# Substitutions in a minibinder against an ArsR family regulator

Target, an ArsR family transcriptional regulator from Bacteroidota: MELLEVIKSLSNETRLNILKWLKDPYAHFPKEELSEEALELGVCVSDIAKKAGMSVPTVSDYLKTMAVANILIATRRGQWTYYKRNEQLLQELAMHIKNVL

Starting minibinder, 66 residues: QKKKKRSSEDDEDEELVALLAAALIKESGDAEAYRKFMKALEDNGNYLEVINVAVELLEEIEKKKQ

The site is mostly helical, drawing on target residues from Leu3 to Lys23 and from Arg85 to Leu101. The binder's first helix lies across both stretches, its third helix meets the N-terminal one, and its second contributes Tyr34.

Every structure and binding outcome here is computed, and none is measured. Each candidate is built on, and compared with, the incumbent, the best design so far.

## Valine in place of Leu19, threonine in place of Leu20

In the prediction, this pair seems to diminish affinity sharply, leaving no reliable complex. Binder Leu19 ordinarily rests on target Ile97 and Leu101, and binder Leu20 on target Ile7, Leu93 and Ile97. Shorter, β-branched side chains probably underfill this hydrophobic surface and suit the helix less well.

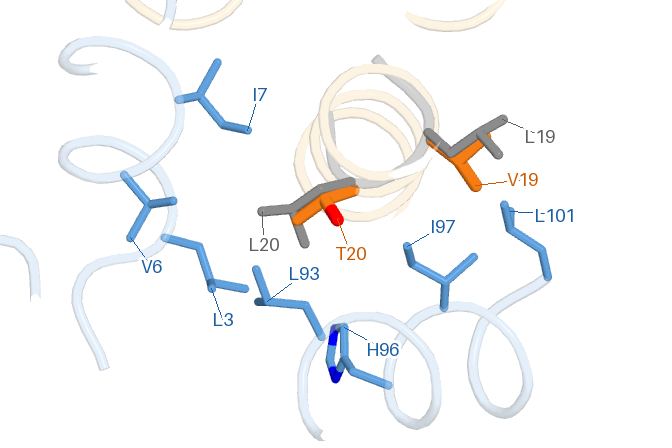
Binder positions 19 and 20 changing to valine and threonine near target Ile7, Leu93, Ile97 and Leu101, with old side chains gray, new ones orange and target residues blue. Each close-up shows one of several predicted models, with close polar atoms joined by dashes; the text counts only contacts that most of the models share.

## Isoleucine in place of Tyr34, serine in place of Leu48

This variant is predicted to bind far less avidly than the incumbent, and its placement is uncertain. Binder Tyr34 touches target Leu101, while binder Leu48 covers target Ser11, Asn12 and Glu13. Both replacements are smaller, so either could cost packing.

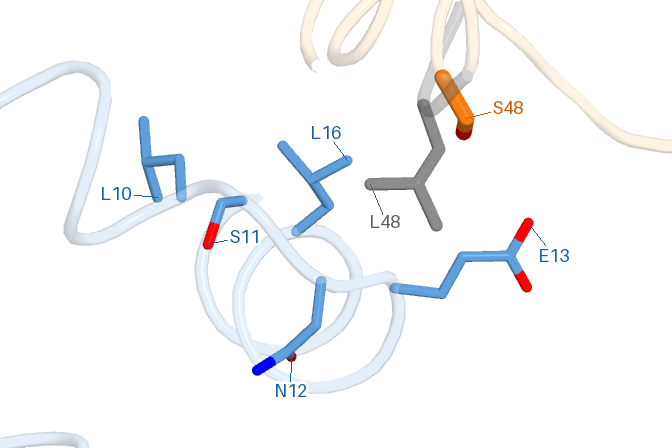
Serine in place of binder Leu48, near target Ser11, Asn12 and Glu13.

## Methionine in place of Glu14, glutamine in place of Ile51

Under this variant, interaction is predicted to be strongly disfavoured, with no dependable binding arrangement. In the incumbent, binder Glu14 meets target Leu16 and binder Ile51 meets target Ser11. Losing the charge or making position 51 polar could each be responsible.

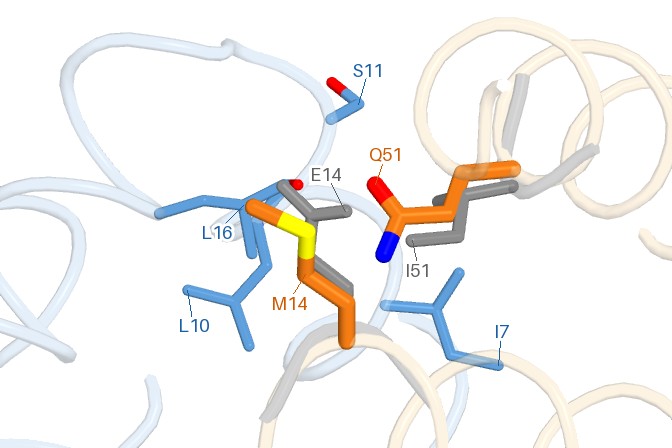
Methionine at binder position 14 and glutamine at 51, near target Leu16 and Ser11.

## Glutamate in place of Leu19, lysine in place of Leu58

These substitutions seem to diminish predicted affinity severely, and the model cannot place the binder convincingly. Both put a charge where leucine meets nonpolar target residues: Ile97 and Leu101 for position 19, Leu4 for position 58. Burying those charges is presumably costly.

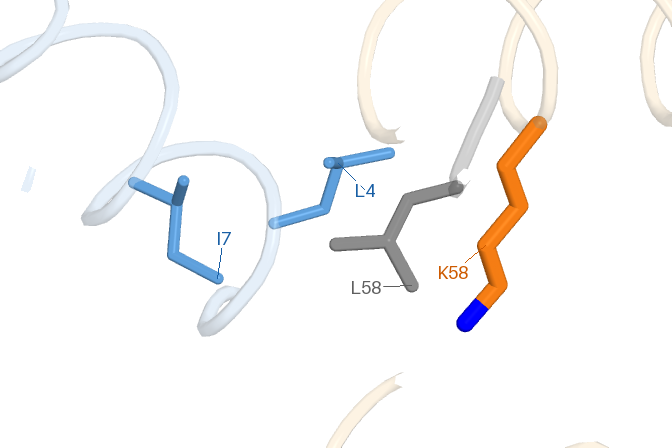
Lysine in place of binder Leu58, overlaid on the earlier pose near target Leu4 and Ile7.

## Phenylalanine in place of Leu48

This variant is predicted to bind more avidly, and it becomes the incumbent. The ring keeps leucine's contacts with target Ser11, Asn12 and Glu13 and also reaches target Leu16, suggesting that a broad nonpolar face suits this patch.

Elsewhere, binder Glu14 gains a salt bridge to target Lys20, and binder Tyr47 a hydrogen bond to the backbone of target Leu10. Binder Ala22 loses touch with target Leu101.

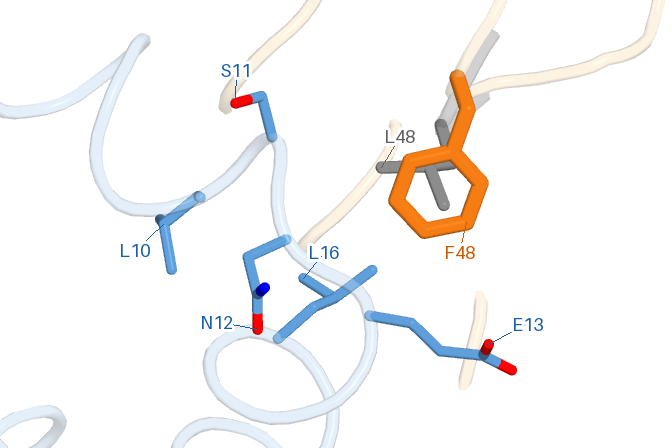
Phenylalanine in place of binder Leu48, near target Ser11, Asn12, Glu13 and Leu16.

## Proline in place of Glu12, methionine in place of Leu41

Interaction is expected to be disfavoured under this variant. Binder Glu12's salt bridge to target Lys23 gives way to a glancing contact, and proline may also disturb the first helix. Position 41 stays off the interface. New contacts, from binder Asp11 to target Lys20 and binder Ala23 to target Leu101, apparently do not compensate.

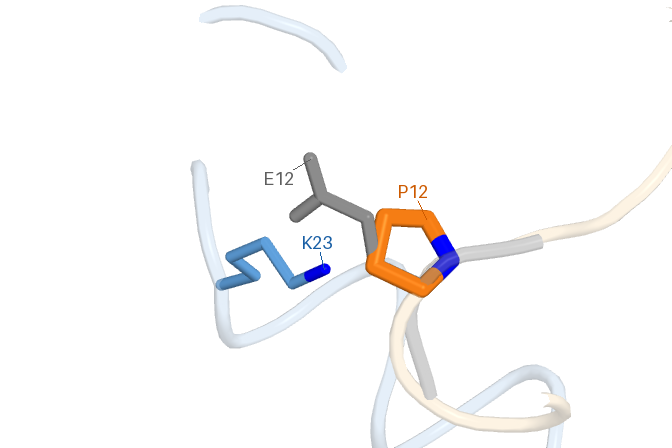
Proline in place of binder Glu12, near target Lys23.

## Arginine in place of Glu9, isoleucine in place of Phe48

This pair seems to diminish modelled affinity. Isoleucine retains target Asn12 and Glu13 but loses Ser11 and Leu16, consistent with the ring's breadth mattering. Arginine in the binder's N-terminal loop also gives up glutamate's faint contact with target Lys23, so the cause may be shared.

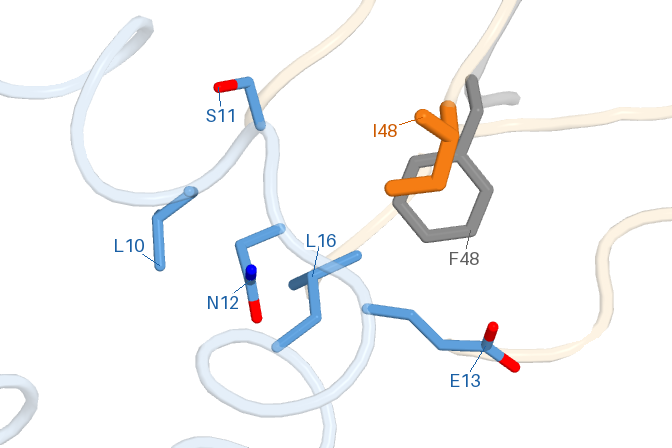
Isoleucine in place of binder Phe48, near target Ser11, Asn12, Glu13 and Leu16.

## Arginine in place of Asp13, tryptophan in place of Leu19, isoleucine in place of Leu20, phenylalanine in place of Leu24

This variant is expected to bind much less avidly, and no trustworthy complex emerges. Binder Asp13 normally pairs with target Arg85, which arginine would probably repel. The other substitutions reshape the leucines facing target Leu3, Ile7, Leu93, Ile97 and Leu101. No single culprit can be identified.

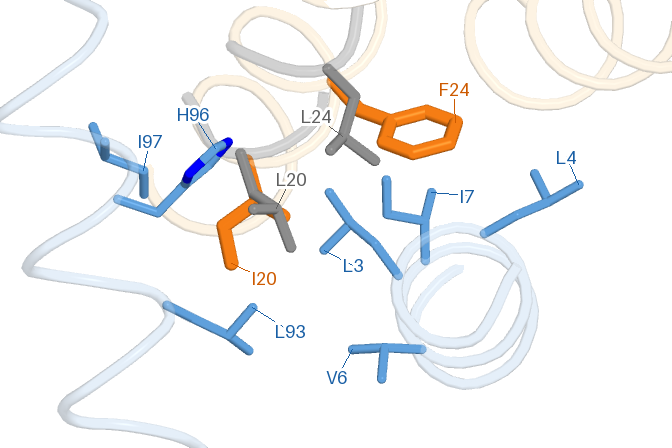
Isoleucine at binder position 20 and phenylalanine at 24, near target Leu3, Ile7, Leu93 and Ile97.

## Isoleucine in place of Ala18, lysine in place of Glu49

Under this variant, interaction is predicted to be favoured, and both substitutions carry forward. Neither position steadily touches the target before or after, and binder Tyr34 loses its contact with target Leu101. The contacts do not explain the gain.

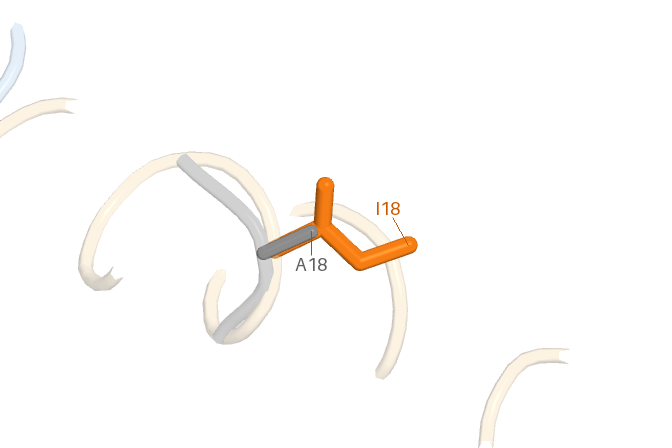
Isoleucine in place of binder Ala18, with no target residue close enough to draw.

## Leucine in place of Lys2, glutamate in place of Ser7

This pair seems to leave predicted affinity intact, and the incumbent stays. Both positions lie in the binder's N-terminal loop and make no lasting target contact in either form.

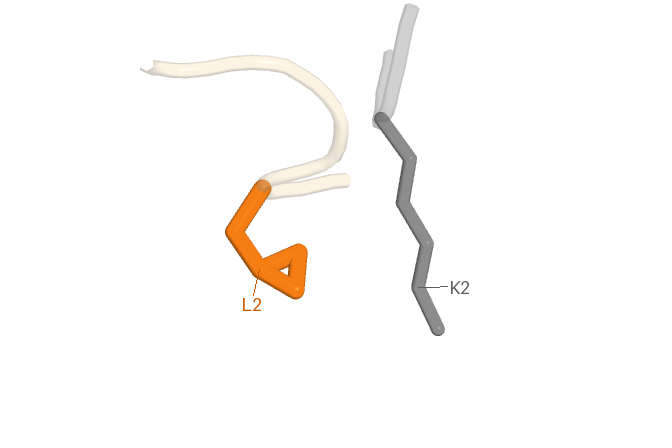
Leucine in place of binder Lys2, with the old binder overlaid on the new pose and no target residue nearby.

## Histidine in place of Phe48

This variant is predicted to bind far less avidly. Where phenylalanine covers target Ser11, Glu13 and Leu16, histidine only grazes Ser11, and binder Leu16 also loses target Leu90. Since this substitution comes alone, it suggests that a smaller, polar ring cannot supply the hydrophobic surface needed here.

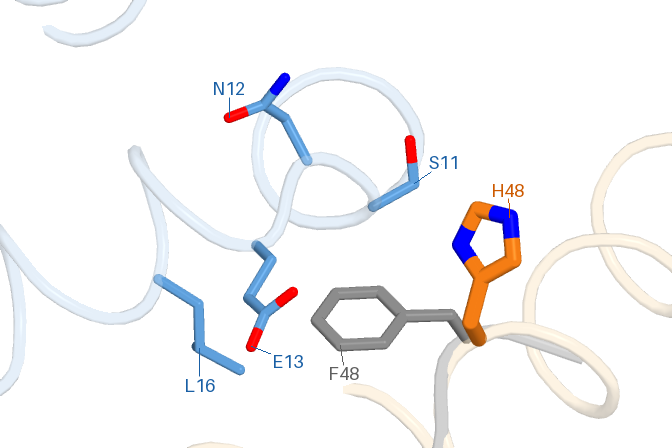
Histidine in place of binder Phe48, near target Ser11, Glu13 and Leu16.

## Tryptophan in place of Leu20, threonine in place of Ala21, isoleucine in place of Ala23, aspartate in place of Val55

Interaction is expected to be heavily disfavoured, with the binder's position unresolved. Binder Leu20 nestles among target Val6, Ile7, Leu93 and Ile97; binder Ala21 skims target Ile7, and binder Ala23 meets target Ile97 and Val100. Enlarging them may crowd the interface. Aspartate also replaces a nonpolar contact with target Lys8, and the effects cannot be separated.

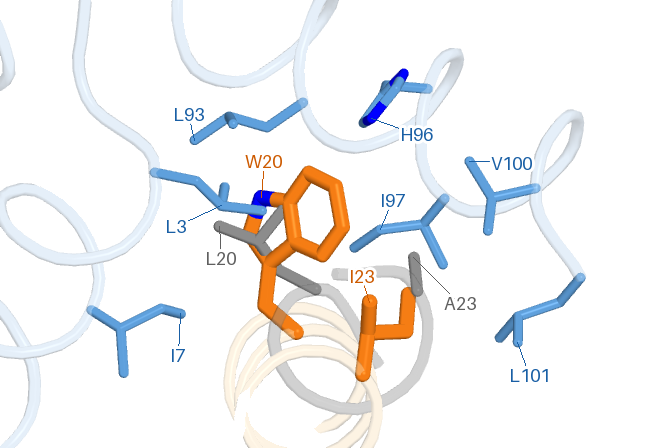
Tryptophan at binder position 20 and isoleucine at 23, near target Ile7, Leu93, Ile97 and Val100.

## Lysine in place of Glu62

This substitution seems to leave modelled affinity intact and is not retained. The binder's glutamate only brushes target Leu4, and lysine makes no steady contact, so this edge position appears to tolerate either charge.

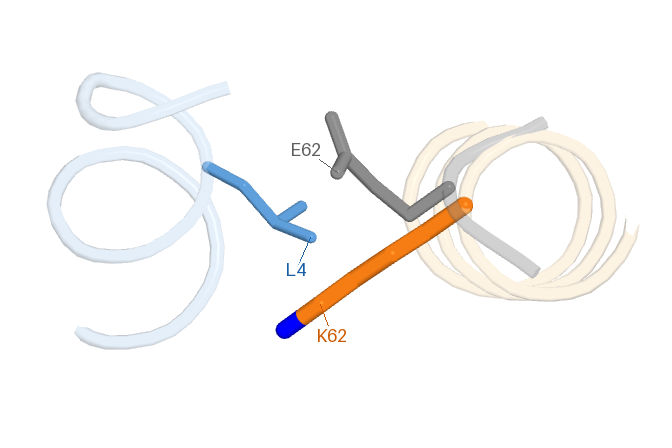
Lysine in place of binder Glu62, near target Leu4.

## Leucine in place of Lys2, asparagine in place of Asp11, isoleucine in place of Val55, glutamine in place of Lys65

This variant is expected to bind more avidly, and it becomes the incumbent. Isoleucine keeps valine's contact with target Lys8 and extends to target Ile7, while binder Glu59 gains packing against target Lys8. The other substituted positions stay off the interface. Fuller packing at 55 is a plausible explanation, though it is not tested alone.

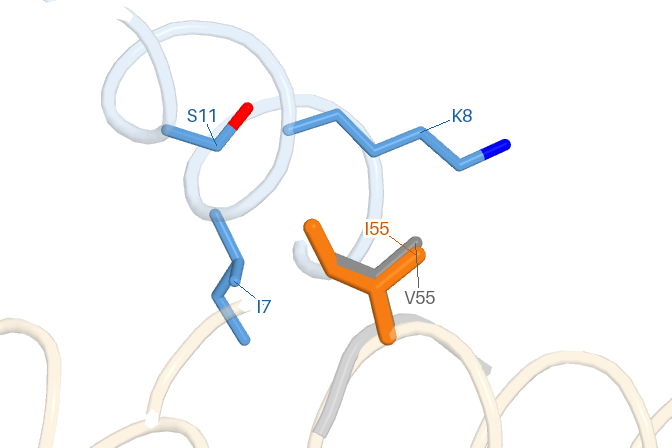
Isoleucine in place of binder Val55, near target Ile7 and Lys8.

## Proline in place of Glu14, methionine in place of Leu24, tryptophan in place of Phe48, valine in place of Ile51

Under this variant, interaction is predicted to be strongly disfavoured. Tryptophan and valine preserve their predecessors' contacts, and methionine adds target Leu4 and Ile7 to Leu3. Proline, however, loses the salt bridge to target Lys20 and nearly leaves target Leu16.

Binder Glu12 and Asp13 also lose their salt bridges, and binder Leu16 loses target Leu90, although binder Ala22 regains target Leu101. Proline may be distorting the first helix, but its effect is not isolated.

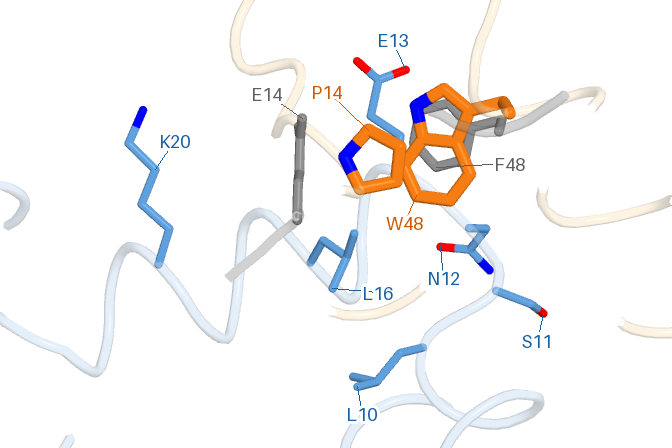
Proline at binder position 14 and tryptophan at 48, near target Ser11, Glu13, Leu16 and Lys20.

## Alanine in place of Lys5, aspartate in place of Asn11

This pair seems to leave predicted affinity intact, and the incumbent stands. Neither binder position engages the target steadily, before or after.

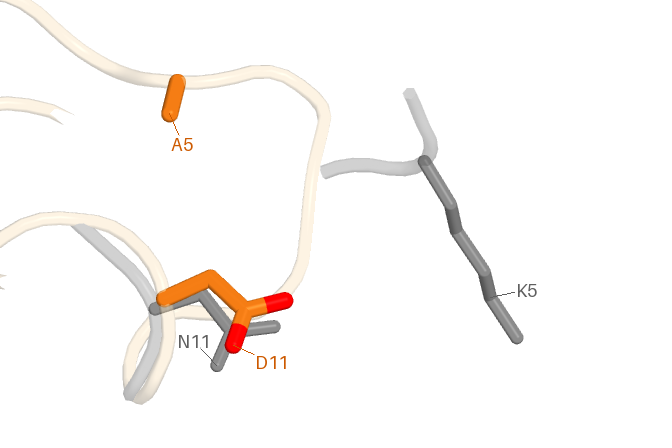
Alanine at binder position 5 and aspartate at 11, with no target residue nearby.

## Alanine in place of Lys3, aspartate in place of Asn11

This variant is predicted to bind about as well as the incumbent and is not retained. Again neither position makes a stable contact, suggesting that the earlier gain owes little to binder Asn11.

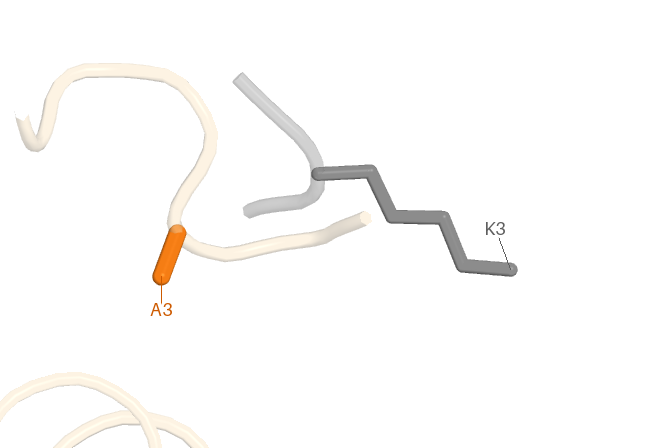
Alanine in place of binder Lys3, with the old binder overlaid on the new pose and no target residue nearby.

## Isoleucine in place of Leu19, asparagine in place of Glu27

Interaction is expected to be severely disfavoured, and no credible complex forms in the model. Isoleucine changes the shape presented to target Ile97 and Leu101. Asparagine may be too short to keep glutamate's hydrogen bond to target His96 and its packing on target Val100. Either could account for the loss.

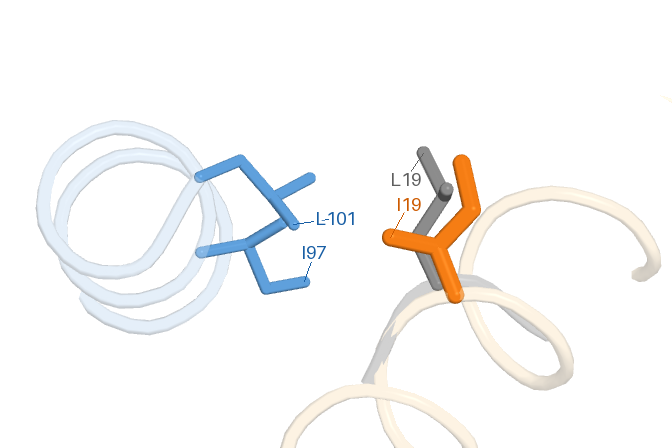
Isoleucine in place of binder Leu19, near target Ile97 and Leu101.

## The overall best design

The final incumbent carries Leu2, Asn11, Ile18, Phe48, Lys49, Ile55 and Gln65. Its interface is modelled with confidence, and it is predicted to bind far better than the starting design.

Final sequence: QLKKKRSSEDNEDEELVILLAAALIKESGDAEAYRKFMKALEDNGNYFKVINVAIELLEEIEKKQQ

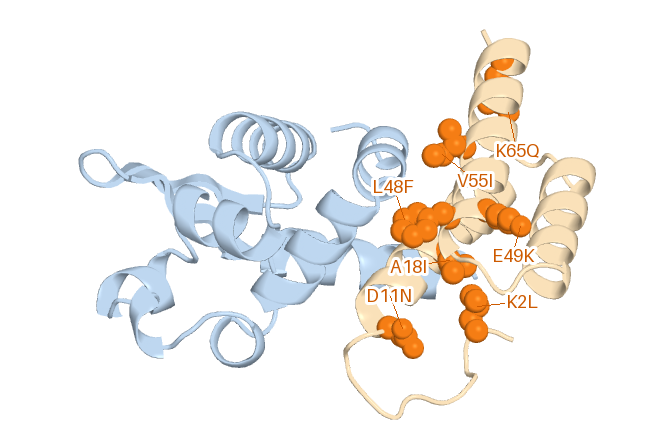
The final complex, with the target pale blue, the binder pale orange and side chains that differ from the start as orange spheres.

## What this target wants from a binder

The predictions favour a nonpolar face on the binder's first helix, where Leu16, Val17, Leu19, Leu20, Ala23 and Leu24 cover the surface formed by target Leu3, Ile7, Leu10, Leu93, Ile97 and Leu101. Every candidate altering binder Leu19 or Leu20 fares much worse, though always with accompanying substitutions.

Around that core, they favour acidic side chains: binder Glu12, Asp13, Glu14 and Glu59 pair with target Lys23, Arg85, Lys20 and Lys8 respectively, and binder Glu27 hydrogen-bonds to target His96.

On the third helix, the clearest preference is for phenylalanine at 48, spanning target Ser11 to Glu13 and Leu16. Binder Tyr47 bonds to the target backbone, while Ile51, Ile55 and Leu58 supply nonpolar packing.

The predictions argue against small or polar residues at 48 and, more tentatively, against proline early in the first helix and charge or extra bulk in the hydrophobic core. Binder position 62 and the first few residues appear tolerant of change.